A single glutamate stood out in this site on a DUF5994 family protein from Tsukamurella. It was the only charged residue contributed by the site's strands, which otherwise offered aliphatic and polar side chains, with loops alongside. The binder was a nanobody.

Target sequence: MPTPRKSPEALRRLLERPHARPGRAVPGRVLLPRHRTRARMVDGVWWPRSRDLKAELPSVLPALGVRLQTLTLIQFCTADWTTRAAVLNRPESVPIELALMNTEGLISFSGPDVTVVYGLIAPDANLHQAEQLVARLLDVP

Starting nanobody: QVQLVESGGGLVQPGRSLRLSCAASGYTISKYDAAWYRQAPGKQRELVASIFSNGLIDYADSVKGRFTISRDNGKNTVYLQMNSLKPEDTAVYYCNVGNRRYWGQGTQVTVSS

Folding the sequences together gives this model.
Amino acid sequence: MPTPRKSPEALRRLLERPHARPGRAVPGRVLLPRHRTRARMVDGVWWPRSRDLKAELPSVLPALGVRLQTLTLIQFCTADWTTRAAVLNRPESVPIELALMNTEGLISFSGPDVTVVYGLIAPDANLHQAEQLVARLLDVP
Amino acid sequence: QVQLVESGGGLVQPGRSLRLSCAASGYTISKYDAAWYRQAPGKQRELVASIFSNGLIDYADSVKGRFTISRDNGKNTVYLQMNSLKPEDTAVYYCNVGNRRYWGQGTQVTVSS
């Protein structure tokens, strides 16, 4: 049962709040960078509600739609997620291949022509930890 | 028409260095992810290093600190600098771009006394 207090859902609202142009908060507890001029930074930061990638995927898709026409590949570290499938199948969508990468705290989403890399906030992180990670990954003071 | 041409492989003694190159045509490397994979005889192809379009880099644990992936966008080329080579690094090395979509034909690296 969600609460009205400052909690992971409160940070979700913060992450989904509009930002000064051109950046914006989007559904799914995702914060996108204000400007995309920093090639070495992640493309966004995601705070999933659990470590079940299959269950969490629908929540991140709206943010990905900003950059991705079609999602065909996800690369992730097994330390971050409990999912152990080679492929995810979704109704009326092409299959999504799952593959591993070595860096904890990162996840990549790829279509045929573009890849989006997000930093991950652990589901059980507190608000302070989440804010610190956002500042570090998106280069926000 | 995408073409990837690997070069720089060879036979070297343990502890030596090699630099692999992957020149691309028909594909703009800076826009997409690139990676190096390797396959030793009797083993599955494994990821060695990735450089994402946004500049982030991922290495296999077995090569961290010894190998460096990079790219030169002006030459449309991806590199793998391999230092402190070990016999366990012996494999055919493959350049990959486009998230597993396009592959080179491979270049042999052999590390032997």

All structures and outcomes here were computed by predicting each complex and judging its interface, and none was measured. Residues are numbered sequentially along each chain, not by an antibody scheme. Each trial mutated the baseline, the best design up to that point.

## Trial 1: S53L

The binder's S53, in CDR2, only grazed target T115. With leucine there, the design ranked worse. It could not be placed reliably on the target, so contacts offered no explanation.

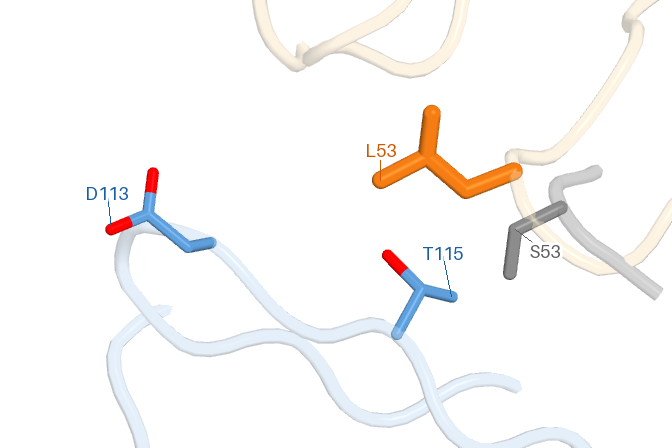
S53L near target D113 and T115, with the old side chain gray, the new one orange and target residues blue. Here and below, any dashes link polar atoms that lie close in one sampled model; the text goes by what most predictions agree on, which may be fewer bonds.

## Trial 2: D33N

In CDR1, D33 lay against target T115 and hydrogen-bonded to it. The modelled interface improved greatly with asparagine, and this design became the baseline. N33 kept both contacts and added hydrogen bonds to target Q75 and S110, while nearby packing shifted. An amide can donate as well as accept hydrogen bonds, which probably suited these neutral polar partners better than a carboxylate did.

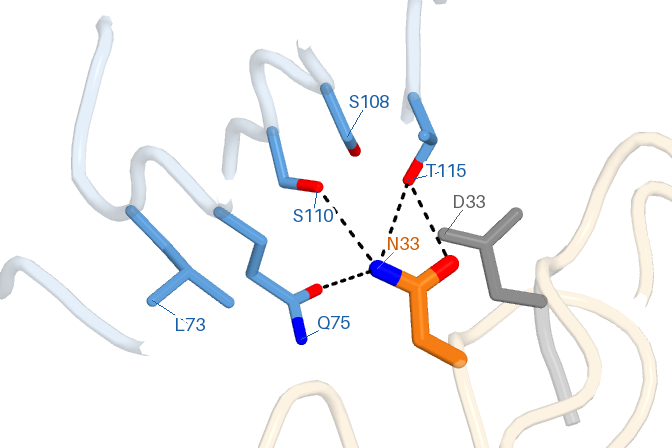
D33N among target Q75, S108, S110 and T115.

## Trial 3: F52Y

The ring of F52, in CDR2, rested on target Q75, M101 and S108. The tyrosine variant scored far below the baseline and had no dependable binding pose. The added hydroxyl may have lacked room or a hydrogen-bonding partner.

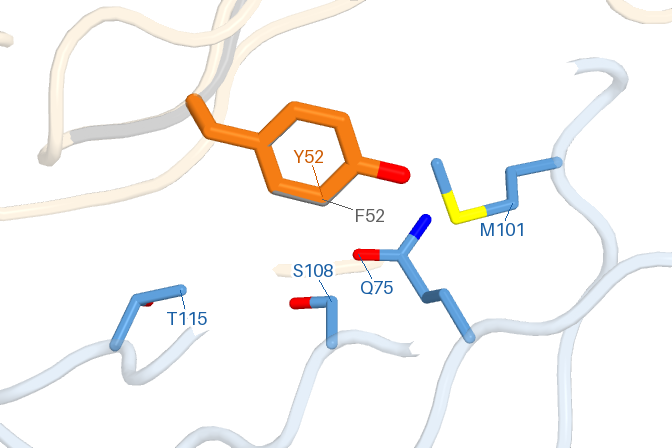
F52Y, overlaid on the baseline's pose, with target Q75, M101 and S108.

## Trial 4: S53Y

The binder's S53, still barely reaching target T115, was replaced by tyrosine. This variant was expected to be a stronger binder and was carried forward. Y53 hydrogen-bonded to target D43 and packed against D43, T115, V116 and V117. Among other shifts, the binder's N33 gained a hydrogen bond to target S108, and its N54 a backbone one to target R40. The ring apparently covered surface that serine could not reach.

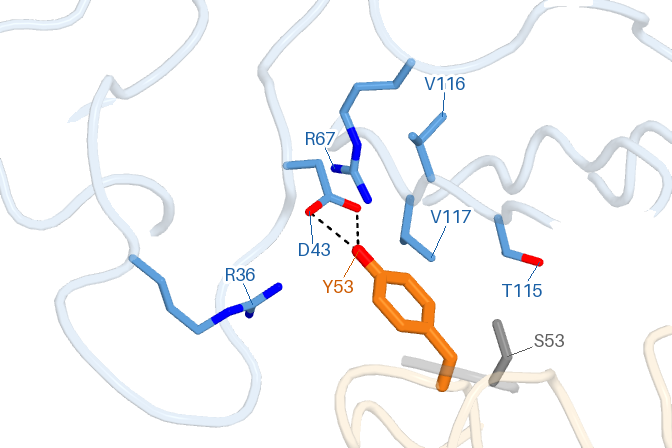
S53Y beside target D43, T115, V116 and V117.

## Trial 5: Y53L

Leucine next replaced Y53, which had spanned target D43 and T115 to V117. The design ranked far worse, and its placement was uncertain. Leucine had now lost to both serine and tyrosine, suggesting that greasy bulk was insufficient here and that a hydroxyl, ring shape or both mattered.

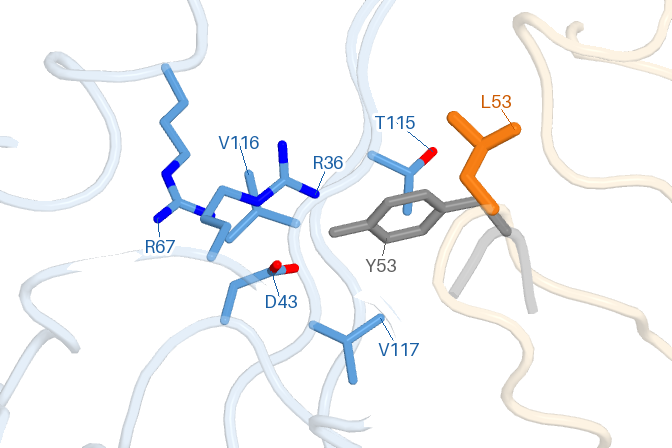
Y53L with target D43, T115, V116 and V117.

## Trial 6: G98Y

G98, in CDR3, had no consistent contact with the target. Tyrosine there was predicted to be very harmful. Y98 reached target P112, but the binder's N99 lost its packing on target S110, and its R100 came away from target L73 and A99. The large side chain probably disturbed the loop that positioned these neighbors.

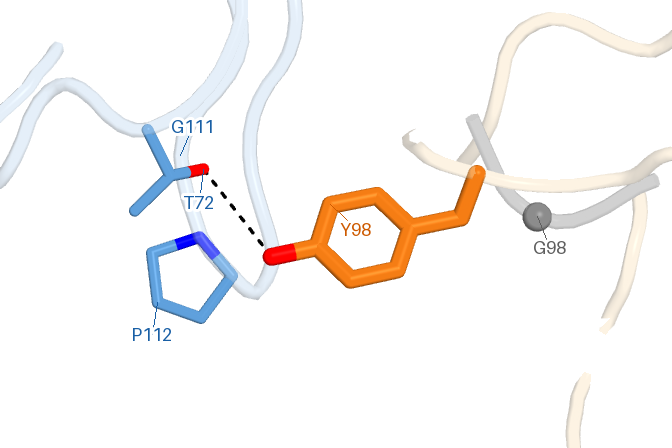
G98Y near target G111 and P112.

## Trial 7: D58R

D58, in CDR2, nestled against target M101, N102 and T103, hydrogen-bonding to the backbone and side chains of the last two. With arginine, the modelled interface deteriorated sharply, and no trustworthy pose emerged. This target loop likely needed a compact hydrogen-bond acceptor, whereas arginine is a long, positive donor.

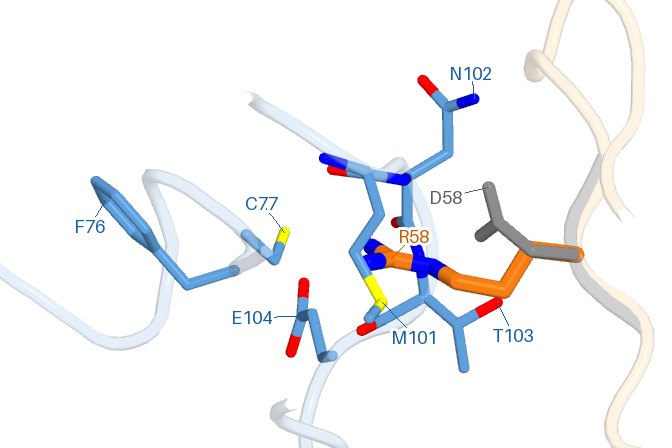
D58R, superimposed on the baseline's pose, at target M101, N102 and T103.

## Trial 8: I57L

The binder's I57, which only brushed target T103, was exchanged for leucine. The variant scored above the baseline and took its place. L57 made just glancing contact with target R40 and T103, too little to explain the gain.

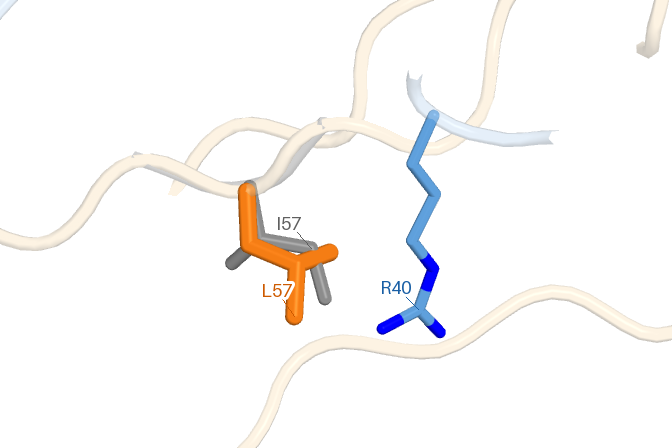
I57L beside target R40.

## Trial 9: G98Y

Tyrosine was tried again at the binder's G98, which still had no steady partner, this time with L57 present. The design ranked worse. Y98 found no lasting contact, and the binder's R100 again lost its packing on target L73 and A99. The repeated loss supported an indirect effect on CDR3.

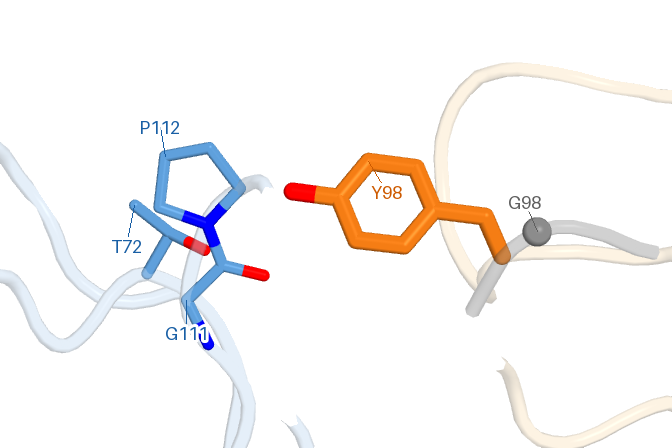
G98Y in the L57 background, near target G111 and P112.

## Trial 10: G55Y

G55, in CDR2, hydrogen-bonded through its backbone to target R40. The tyrosine variant was expected to be a much weaker binder, and its position on the target was unresolved. Glycine may have allowed a backbone turn or a close approach that a bulky residue could not.

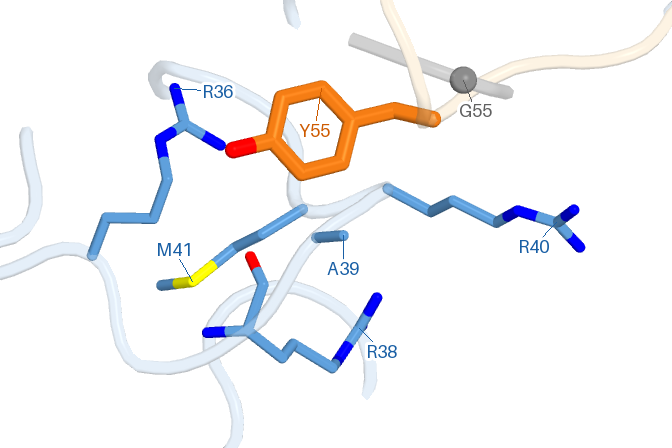
G55Y, laid onto the baseline's pose, beside target A39, R40 and M41.

## Trial 11: R100K

The binder's R100, in CDR3, formed a salt bridge with the strand glutamate, target E97, and lay across target L73 and A99. Lysine was predicted to be harmful. K100 made only faint contact with E97 and A99. Positive charge alone seemed insufficient without arginine's reach and broad guanidinium group.

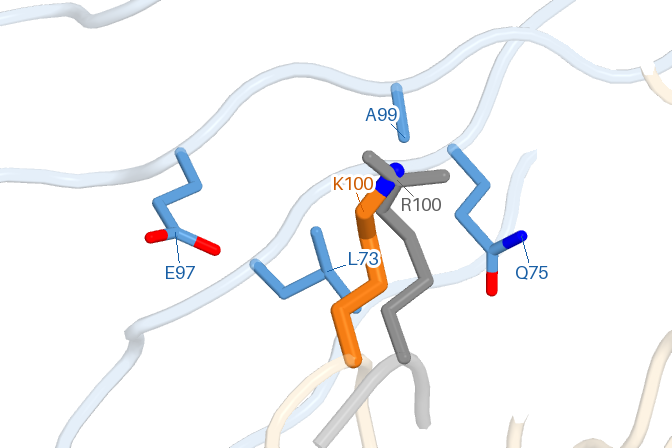
R100K facing target L73, E97 and A99.

## Trial 12: L56D

L56, in CDR2, packed against target R40 and L106. With aspartate, the design scored far below the baseline and could not be docked with confidence. Although a carboxylate could in principle pair with R40, nonpolar packing probably mattered more here.

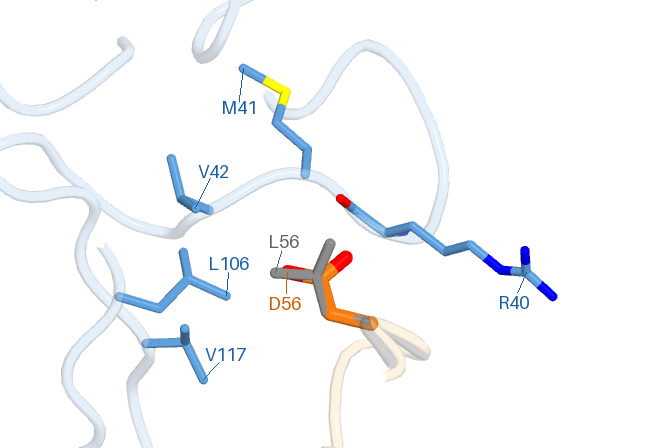
L56D, overlaid on the baseline's pose, near target R40, V42 and L106.

## Trial 13: N54W

N54, in CDR2, made a backbone-to-backbone hydrogen bond with target R40 and also bonded to the backbone of target M41. Tryptophan ranked far worse, leaving no reliable pose. The indole was probably too large for such a close meeting of main chains.

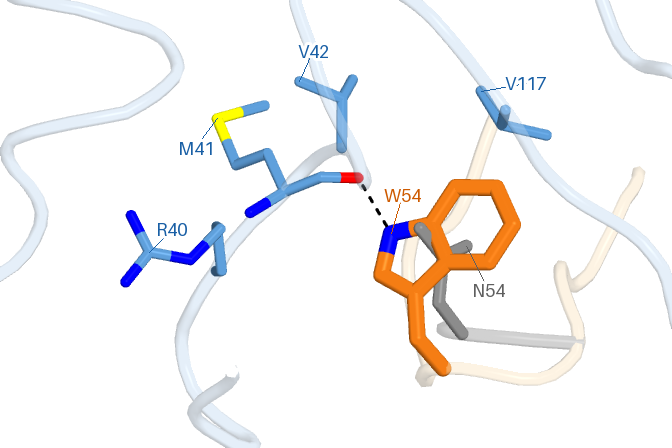
N54W against target R40, M41 and V42.

## Trial 14: R100H

Histidine replaced the binder's R100, the residue that paired with target E97 and covered L73 and A99. The modelled interface deteriorated. H100 packed on L73 and E97 and hydrogen-bonded to E97, but the salt bridge and A99 contact were gone, as was the packing of binder Y53 on target D43. Shorter and mostly neutral, histidine apparently did only part of arginine's job.

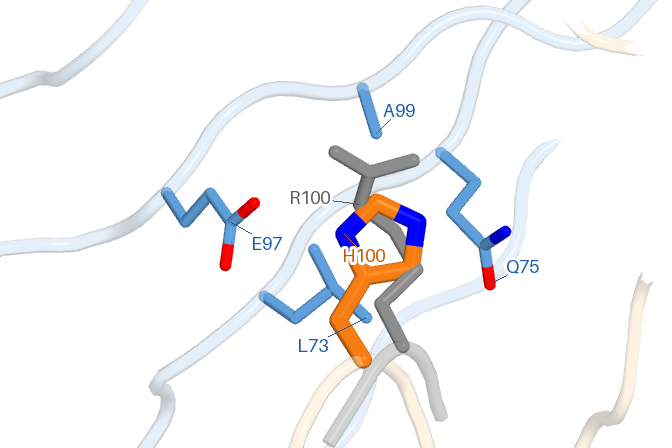
R100H with target L73, E97 and A99.

## Trial 15: N99D

The binder's N99, in CDR3, hydrogen-bonded to target S110 and T115 and packed on S110. Aspartate was predicted to be very harmful. Yet D99 kept those contacts and added packing on target L73, while binder L57 settled against target R40, so lost contacts were not the explanation. As at binder position 33, burying a negative charge among neutral partners may have been costly.

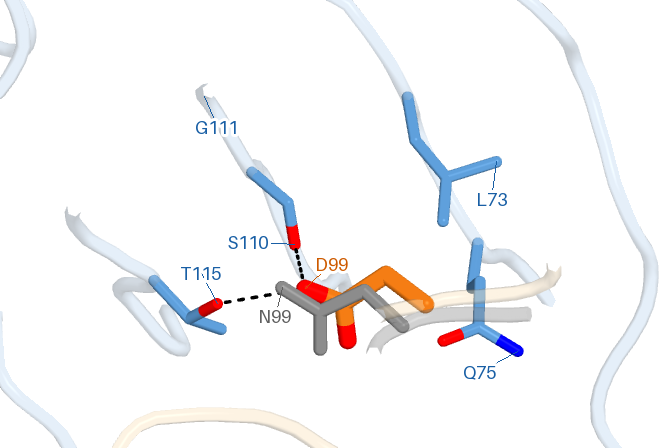
N99D among target L73, S110 and T115.

## Trial 16: N54Q

Glutamine lengthened the binder's N54, which had bonded to the backbone of target R40 and M41, by one methylene. The variant scored far below the baseline. Q54 gave up those bonds, instead hydrogen-bonding to target D43 and packing on V117, while binder Y53 lost its packing on target D43, V116 and V117. The longer amide seemed to compete with its neighbor for the same surface.

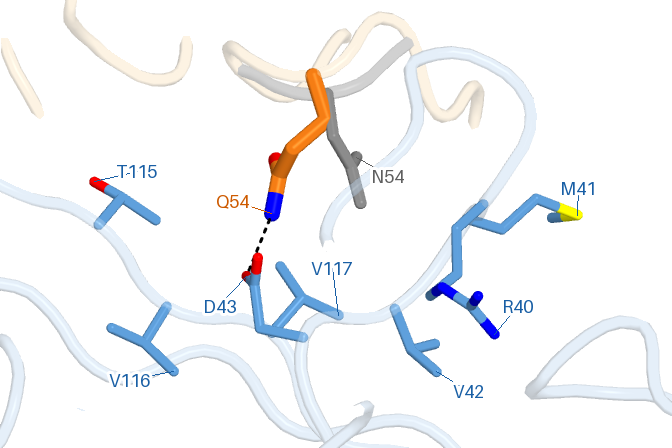
N54Q near target R40, M41, D43 and V117.

## What the target wants

The best design came from trial 8 and carried D33N, S53Y and I57L. It ranked far better than the starting nanobody, and its interface was predicted with confidence.

Final nanobody: QVQLVESGGGLVQPGRSLRLSCAASGYTISKYNAAWYRQAPGKQRELVASIFYNGLLDYADSVKGRFTISRDNGKNTVYLQMNSLKPEDTAVYYCNVGNRRYWGQGTQVTVSS

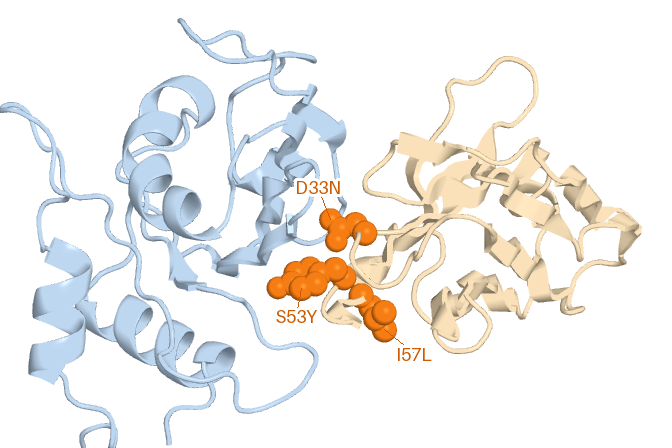
The final complex, with the target pale blue, the binder pale orange and the side chains that differ from the start as orange spheres.

The predictions favored neutral amides against the target's polar strand surface: binder N33 bonded to Q75 and S108 in the final model, and binder N99 to S110 and T115. At the target's E97, arginine at binder position 100 supplied both a salt bridge and packing.

CDR2 carried much of the remaining interface. The predictions favored F52 against target M101 and V117, Y53 reaching target D43, compact N54 and G55 along target R40 and M41, nonpolar L56 against target L106, and D58 accepting hydrogen bonds from target N102 and T103. Leucine was preferred at binder position 57 for unclear reasons.

They disfavored aspartate at binder positions 33, 56 and 99, larger side chains at 54, 55 and 98, leucine at 53 and arginine at 58. Even the conservative mutations F52Y, N54Q and R100K lowered predicted binding, suggesting that this site demanded the right length and shape as well as the right chemistry.